The starting design was a 72-residue minibinder modelled against a DUF559 domain-containing protein from Leucobacter.

Target sequence: MLHGCPIALSPEPHVSILRPGSRATARGAIGHTHAAPLMPWRHGESGAPLVSPMLALTQAAAVLPFRELVVAADHLIRPRRERAGGPIVTLEGLRDAARGACTRGSRRARAAIELARPGAESRMETLLRLLMVAFGIPELPLQVDVHDALGRWIGRCDMAELERRIIVEYDGEQHRTSDEQYTRDANRIAAAQDAGFRVLRFRWSDVTRTPRATAQRIAAALGVPLVPPGDPLRGFLAER

Starting binder sequence: RWRLPEAYMVNGYALAFFDNDDGDLVLVLAPAESVEVDGDITTITLPDGSVLVIRIDNERDELSINRYPRRR

Folding the sequences together gives this model.
Amino acid sequence: MLHGCPIALSPEPHVSILRPGSRATARGAIGHTHAAPLMPWRHGESGAPLVSPMLALTQAAAVLPFRELVVAADHLIRPRRERAGGPIVTLEGLRDAARGACTRGSRRARAAIELARPGAESRMETLLRLLMVAFGIPELPLQVDVHDALGRWIGRCDMAELERRIIVEYDGEQHRTSDEQYTRDANRIAAAQDAGFRVLRFRWSDVTRTPRATAQRIAAALGVPLVPPGDPLRGFLAER
Amino acid sequence: RWRLPEAYMVNGYALAFFDNDDGDLVLVLAPAESVEVDGDITTITLPDGSVLVIRIDNERDELSINRYPRRR
């Protein structure tokens, strides 16, 4: 059908602003938006409701593959411990909202929330973690502080298993913009290796083009078998 | 300070995330022809030819979102 298709006739952006009373504004200055309510939200001040984290996920669930729902959920629940106003979204808060939802896409959104973990700082970190889950590799702690034999802090790693001294990271070298940042990263990795850690770093192509080989390397380092992919991640990256 | 955004195309949609040191978060999901990040400016081109412009001003610690019609 071309006549009456909402997608062809109604290209409407959705904007969700969580805590818009600070420094974010959104204007439908020209045209309109199907924005989530652009209401101020302040923890402990006004009692205003959260600007629709479940609505955002439910809308995404109608149009995006499952992996991207988990990406969005991870982004919503990322720890933001430095703000004075307290947390905007917690994993438990998102789960509670999901238990009450009974709308189109809410089943997919709830499933994505169950796979969401606080700690991923980018899409590709989430996708690397989901790759592990998809192949039955045990989940590792996220954002792990690693220390040398003298107790000196080496750095915070995407994922680590401290007893086996395994670090698993997504390497976004494509995003480095300075020699200083490159040097700090290299020094961190060298220090971890000197402390006896095996550092497994993966790039975009490892996750997107050769996910099984990536899973095999991680599983081998952890001493665990691979398990064929199952629901809800059957066909990871192949899902449209 | 607003951080560098993460913005990309999936299935004919633009998905964009903006956050700052105070823990504010802006999520954009839009049907889109393209999304481009150029420094403090993120531009989402909508299917009707209009553009959604998300601008970061870190001297004022502000983020604005405006929609403009197709250029003449």
């Amino acid at each position: 059908m071309l006549h009456g298709c909402p997608i062809a006739l109604s290209p409407e952006p959705h904007v969700s602003i969580l805590r818009p009373g600070s420094r974010a504004t959104a204007r439908g200055a020209i045209g309109h938006t199907h924005a989530a309510p652009l209401m101020p939200w302040r923890h402990g001040e006004s009692g205003a409701p959260l600007v629709s984290p479940m609505l955002a996920l439910t809308q995404a669930a109608a149009v995006l593959p499952f992996r991207e729902l988990v990406v969005a959920a991870d982004h919503l629940i990322r720890p933001r411990r430095e703000r004075a106003g307290g947390p905007i979204v917690t994993l438990e808060g998102l789960r509670d909202a999901a238990r009450g939802a009974c709308t189109r896409g809410s089943r997919r959104a709830r499933a994505a929330i169950e796979l969401a973990r606080p700690g991923a700082e980018s899409r590709m970190e989430t996708l690397l973690r989901l790759l592990m889950v998809a192949f039955g590799i045990p989940e590792l702690p996220l954002q792990v502080d690693v220390h040398d034999a003298l107790g000196r802090w080496i750095g915070r790693c995407d994922m680590a298993e401290l007893e086996r001294r395994i670090i698993v990271e997504y390497d976004g070298e494509q995003h480095r913009t300075s020699d200083e940042q490159y040097t700090r990263d290299a020094n961190r990795i060298a220090a971890a290796q000197d402390a006896g850690f095996r550092v497994l770093r993966f790039r975009w192509s490892d996750v997107t083009r050769t996910p099984r080989a990536t899973a095999q390397r991680i599983a081998a380092a952890l001493g665990v078998p691979l398990v064929p992919p199952g629901d809800p991640l059957r066909g990871f990256l192949a899902e449209r | 300070r607003w951080r560098l955004p993460e913005a990309y195309m999936v299935n004919g949609y633009a998905l964009a995330f903006f956050d700052n040191d105070d823990g504010d978060l802006v999520l954009v999901l839009a049907p889109a022809e393209s999304v481009e990040v150029d420094g403090d400016i993120t531009t989402i081109t909508l299917p009707d030819g209009s553009v959604l412009v998300i601008r970061i001003d870190n001297e004022r610690d502000e983020l604005s979102i405006n929609r403009y019609p197709r250029r003449r």

All structures and binding effects described here came from computation, not experiment.

The binder's third strand ran alongside a target strand, pairing backbone to backbone with the target's His14, Ser16 and Leu18. Its first and second strands lay across helical parts of the target, including Val63, Glu68, Ala72, His75 and Arg123. Each variant edited the baseline, the best binder so far.

## Variant 1

Aspartate 22 was changed to tryptophan, leucine 29 to histidine and isoleucine 65 to glutamine. Asp22 had made a backbone hydrogen bond to the target's Arg19, Leu29 had paired with target His14 and rested against Ala60, and Ile65 had only grazed the target.

Predicted affinity was far lower, and no reliable binding arrangement emerged. A polar histidine may have suited Leu29's nonpolar surroundings poorly, though any of the edits could have contributed.

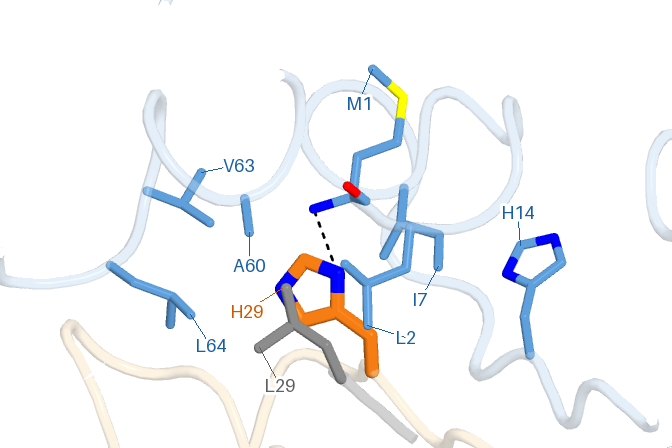
Leucine 29 to histidine near target His14, Ala60 and Leu64, with the old side chain gray, the new one orange and target residues blue. Dashes in these pictures mark polar contacts in a single prediction; the text follows the consensus of the predictions, so the two can differ.

## Variant 2

Proline 5 became lysine, leucine 27 methionine and proline 31 lysine. Pro5 had lacked a steady contact, Leu27 had paired with the target's Ser16, and Pro31 had touched the target's Pro11.

Computed binding went up, making this the baseline. The binder shifted, Met27 kept the pairing, Lys31 had no lasting partner, and Lys5 lay against target Arg78 despite their like charges. The binder's Glu6 reached target His75 and its Glu62 formed a salt bridge with target Arg42, although Tyr8 lost its hydrogen bond to target Glu68. The gain may have come from this overall reseating.

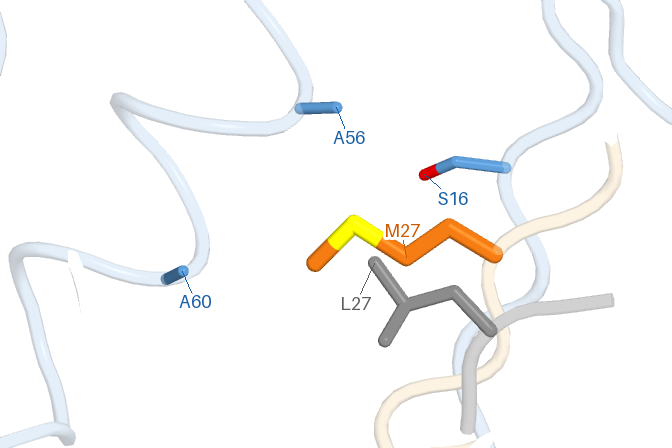
Leucine 27 to methionine, with target Ser16, Ala56 and Ala60.

## Variant 3

Glutamate 6 was edited to serine and leucine 29 to glutamate. Glu6 had hydrogen-bonded to the target's His75 and the backbone of its Arg123, while Leu29 had nestled against target Ala60 and Leu64.

The pair was predicted to impair binding severely, leaving the binder's placement uncertain. Serine was probably too short to replace Glu6, and burying a charge among nonpolar residues at position 29 would be costly.

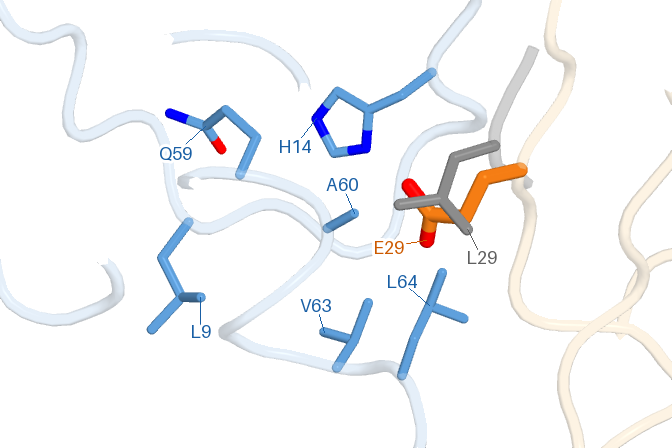
Leucine 29 to glutamate, with target His14, Ala60, Val63 and Leu64.

## Variant 4

Arginine 3 became leucine, and methionine 27 returned to leucine. Arg3 had formed a salt bridge with the target's Glu82, and Met27 had paired with its Ser16.

This variant was expected to be a weaker binder and was dropped. Leu3 found no steady partner, and although Leu27 kept the pairing, the binder moved and its Glu62 lost target Arg42. Either the missing charge or the branched side chain at 27 could have altered the fit.

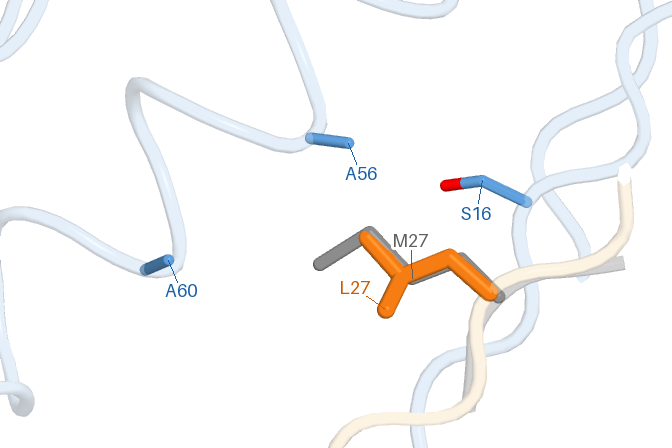
Methionine 27 to leucine, with target Ser16, Ala56 and Ala60.

## Variant 5

Arginine 3 and leucine 52 both became glutamine. Arg3 had bridged to target Glu82, and Leu52 had leaned on target Pro13.

Predicted affinity was essentially unchanged, so the baseline stayed. Gln3 made no steady contact, and Gln52 only brushed target Val15. Arg3's salt bridge therefore seemed dispensable, making position 27 the likelier cause of the previous decline.

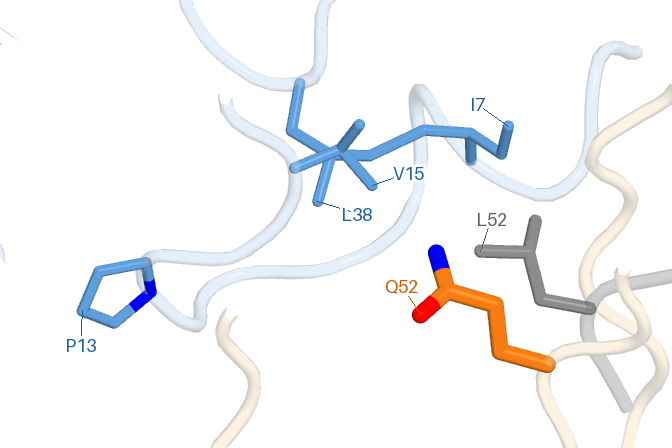
Leucine 52 to glutamine, with target Pro13, Val15 and Leu38.

## Variant 6

Arginine 3 and glutamate 6 became asparagine, and aspartate 24 became serine. Besides the Arg3 and Glu6 contacts already described, Asp24 had made a salt bridge with target Arg19 and a hydrogen bond with target His43.

Computed binding went down sharply. In a shifted complex, Asn3 had no stable partner, Asn6 scarcely reached target Arg123, and Ser24 merely touched target Arg19. The shorter, neutral side chains probably gave up too many polar interactions.

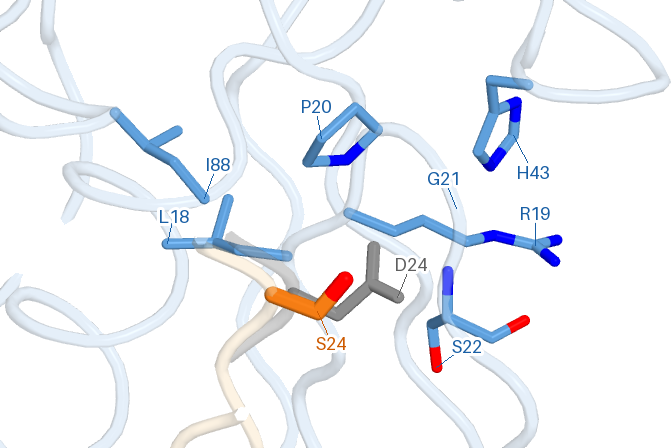
Aspartate 24 to serine, with target Arg19, Pro20 and His43.

## Variant 7

Tyrosine 13 was changed to arginine and aspartate 19 to glutamate. Tyr13 had rested on the target's Val63 and Leu64, and Asp19 had formed salt bridges with its Arg78 and Arg80.

These edits were predicted to improve binding and entered the baseline. Arg13 still touched target Val63 and added a salt bridge to Glu12, while Glu19 kept its partners and also reached target Arg83. The binder's Lys5 bridged to target Glu121, and its Tyr8 regained target Glu68. Long side chains meeting opposite charges plausibly helped, though neither edit was tried alone.

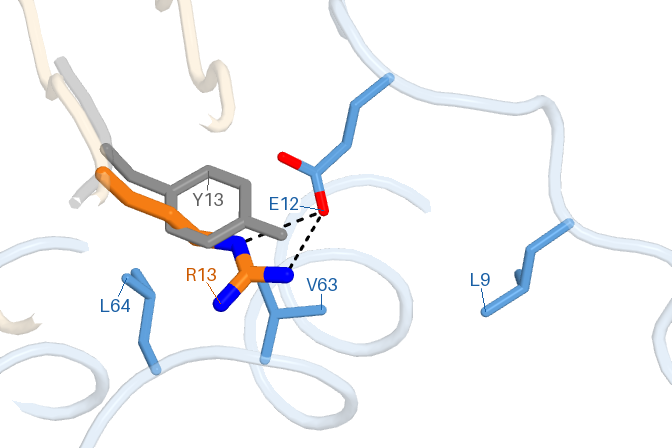
Tyrosine 13 to arginine, with target Glu12, Val63 and Leu64.

## Variant 8

Valine 10 and glutamate 19 both became glutamine. Val10 had sat against the target's Pro65 and Glu68, and Glu19 had engaged its cluster of Arg78, Arg80 and Arg83.

Predicted affinity was lower, and neither edit was kept. The binder shifted, with Gln10 hydrogen-bonding to target Arg123 but leaving Pro65, and Gln19 only skimming target Arg78. Losing a negative charge beside those arginines was a likely cost.

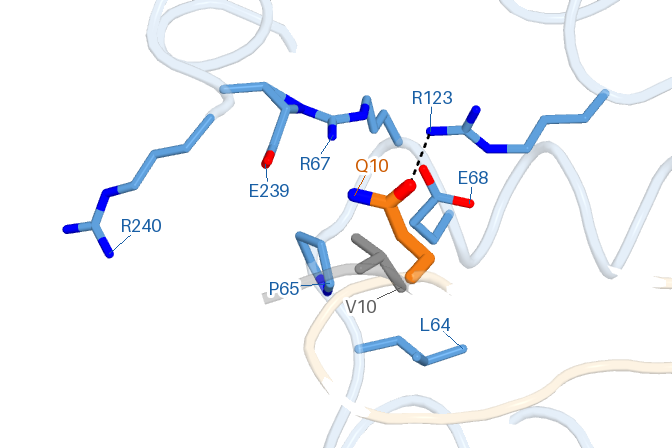
Valine 10 to glutamine, with target Pro65, Glu68 and Arg123.

## Variant 9

Tyrosine 8 became lysine and aspartate 21 asparagine. Tyr8 had hydrogen-bonded to target Glu68 and lain against Arg123, whereas Asp21 had been marginal to the interface.

A much weaker binder was expected. Lys8 lost the hydrogen bond and placed a positive charge beside target Arg123, while Asn21 had no steady contact. Repulsion probably contributed, and the binder's nearby Lys5 and Glu6 also lost polar contacts.

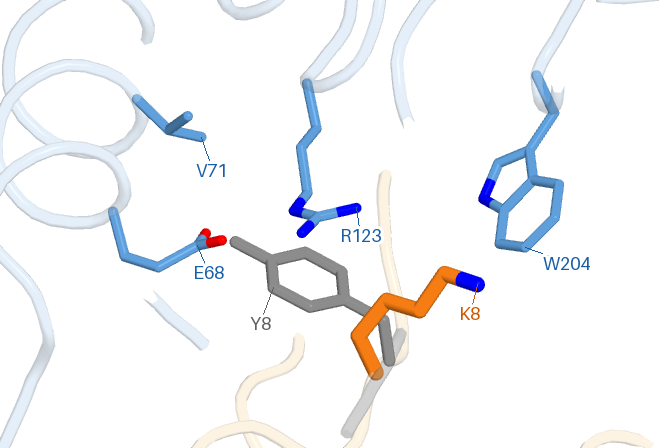
Tyrosine 8 to lysine, with target Glu68, Val71 and Arg123.

## Variant 10

Glutamate 6 and leucine 15 became isoleucine, and arginine 13 became proline. Glu6 had held target His75 and Arg123, Arg13 had bridged to target Glu12, and Leu15 had touched target Leu64.

Computed binding fell steeply, with no dependable model of the complex. Isoleucine cannot make side-chain hydrogen bonds, and proline, lacking a backbone amide hydrogen, may have disrupted the binder's second strand.

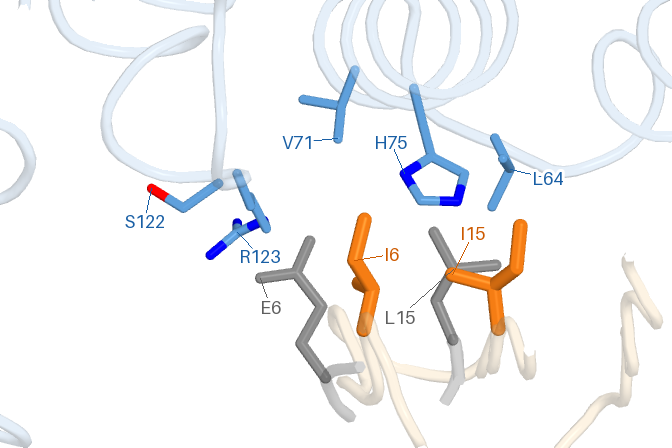
Glutamate 6 and leucine 15 to isoleucine, with target Leu64, His75 and Arg123.

## Variant 11

Glutamate 6 became isoleucine, tyrosine 8 arginine and aspartate 24 glutamate. Glu6 and Tyr8 had both contacted target Arg123, and Asp24 had hydrogen-bonded to target His43.

The combination was predicted to impair binding greatly, and the binder could not be placed with confidence. Removing an acid and adding a positive charge near the target's Arg123 was a plausible cause, leaving Glu24's effect unknown.

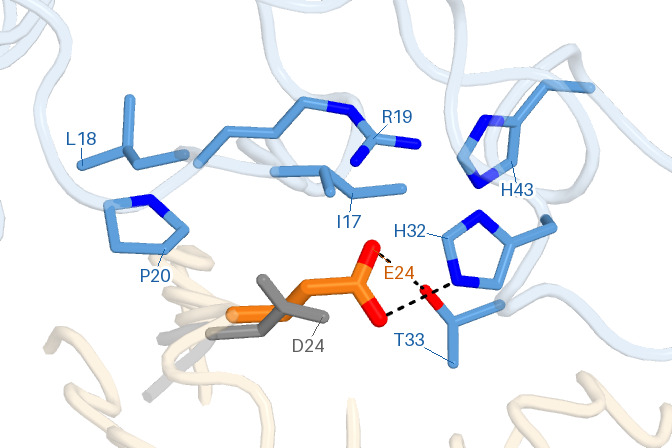
Aspartate 24 to glutamate, with target Arg19, Pro20 and His43.

## Variant 12

Valine 10 was edited to leucine and glutamate 62 to aspartate. Val10 had touched target Pro65 and Glu68, and Glu62 had bridged to target Arg42.

Predicted affinity was much lower. Leu10 retained target Glu68 but not Pro65, and Asp62 kept the salt bridge. Such small contact changes did not explain so large a decline.

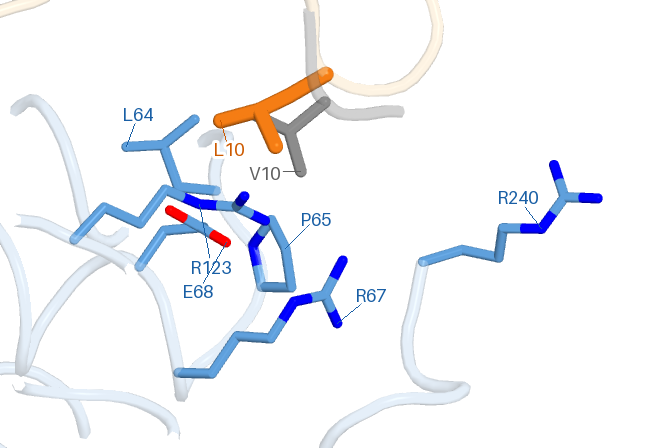
Valine 10 to leucine, with target Pro65, Glu68 and Arg123.

## Variant 13

Glutamate 6 became serine and lysine 31 glutamate. Glu6 had bonded to target His75 and Arg123, and Lys31 had made a backbone hydrogen bond to target Glu12.

This variant was expected to be a far weaker binder. Ser6 hardly reached target His75, Glu31 only grazed target Pro11, and the binder's Arg13 lost target Glu12. Serine's short reach and a new acid near that target glutamate may both have hurt.

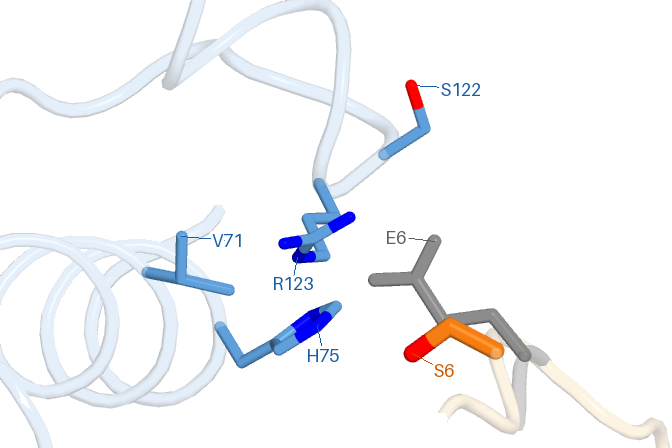
Glutamate 6 to serine, with target His75, Ser122 and Arg123.

## Variant 14

Aspartate 24 became tyrosine and valine 51 threonine. Asp24 had hydrogen-bonded to target His43, while Val51 had no regular target contact.

Computed binding went up, and both edits joined the baseline. Tyr24 settled against the target's Arg19, Pro20 and Trp41, and the binder's Arg13 gained contact with target Leu64. Thr51 still had no steady partner, so the broad aromatic ring was the likelier contributor, though it was not tested alone.

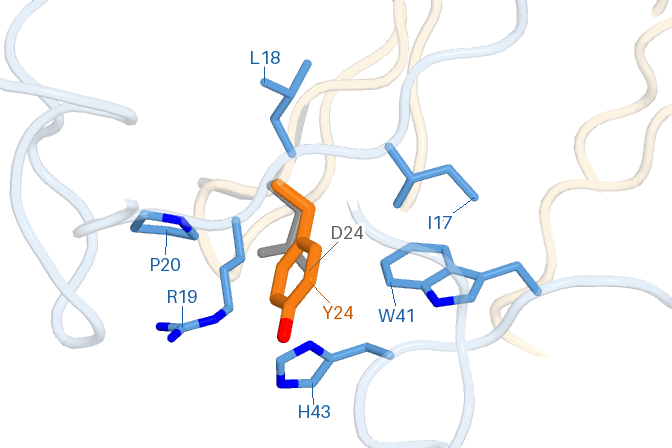
Aspartate 24 to tyrosine, with target Arg19, Pro20, Trp41 and His43.

## Variant 15

Aspartate 22 became asparagine, leucine 25 tyrosine and methionine 27 lysine. Asp22 had been peripheral, but Leu25 and Met27 had both paired with the target strand, Leu25 also touching target His75 and Ile88, and Met27 target Ala72.

Predicted affinity was drastically lower, and no convincing complex resulted. Tyrosine may have crowded this closely fitted region, and lysine may have buried a charge there.

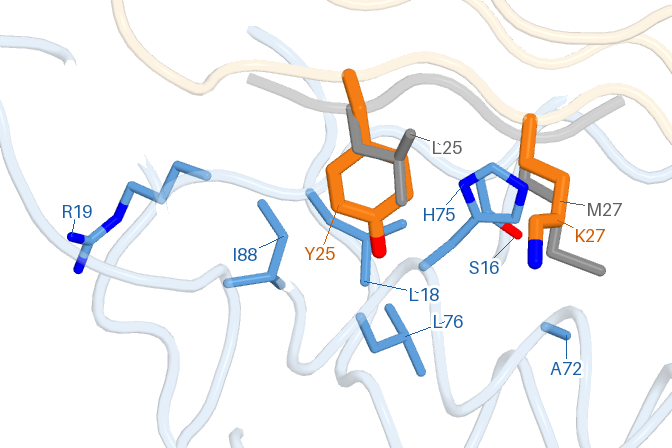
Leucine 25 to tyrosine and methionine 27 to lysine, laid onto the earlier design's pose, with target Ser16, Leu18, Ala72 and His75.

## Variant 16

Lysine 5 became phenylalanine, phenylalanine 17 glutamate and glycine 23 aspartate. Lys5 had bridged to target Glu121, Phe17 had covered target Ala72 and His75, and Gly23 had lightly touched target Pro20, Arg80 and Ile88.

The edits were predicted to impair binding heavily, with no trustworthy placement. Replacing an aromatic contact with a charge was one likely cost, but the lost lysine or glycine could also have mattered.

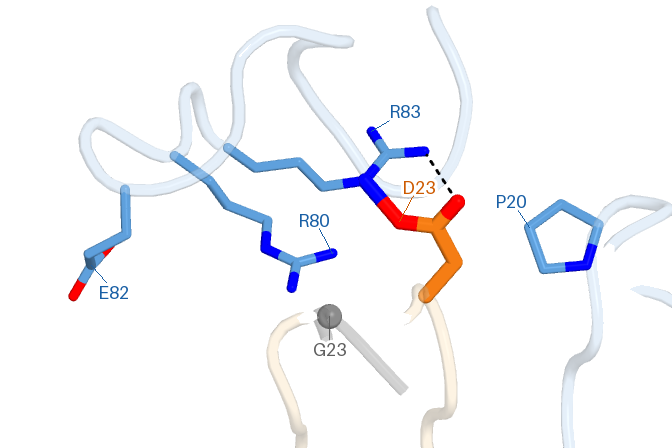
Glycine 23 to aspartate, with target Pro20, Arg80 and Arg83.

## The resulting design

Variant 14 was the best overall, carrying Lys5, Arg13, Glu19, Tyr24, Met27, Lys31 and Thr51 as its edits. Its predicted affinity was far higher than the starting design's, and its interface was modelled with confidence.

Final binder sequence: RWRLKEAYMVNGRALAFFENDDGYLVMVLAKAESVEVDGDITTITLPDGSTLVIRIDNERDELSINRYPRRR

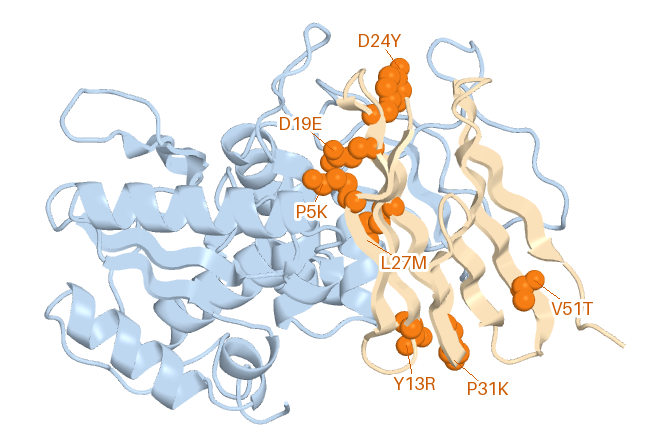
The whole final complex, with the target pale blue, the binder pale orange and side chains that differ from the start as orange spheres.

Because edits came in groups, preferences at single positions remained inferences. The predictions favored a binder strand paired with the target's His14, Ser16 and Leu18, carrying nonpolar Leu25, Met27 and Leu29, with the binder's Phe17 covering target Ala72 and His75. They also favored an aromatic ring at binder position 24, against target Arg19, Pro20 and Trp41.

Around this core, they favored Glu6 for target His75 and Arg123, Tyr8 for target Glu68, and compact Val10 for target Pro65. Every variant that replaced Glu6 had much lower predicted affinity. Long charged side chains suited the edges: Lys5 for target Glu121, Arg13 for target Glu12, Glu19 for target Arg78 and Arg80, and Glu62 for target Arg42.

The predictions argued against polar or charged side chains at binder positions 17, 27 and 29, a positive charge at 8, proline at 13, and loss of the acids at 6 and 19.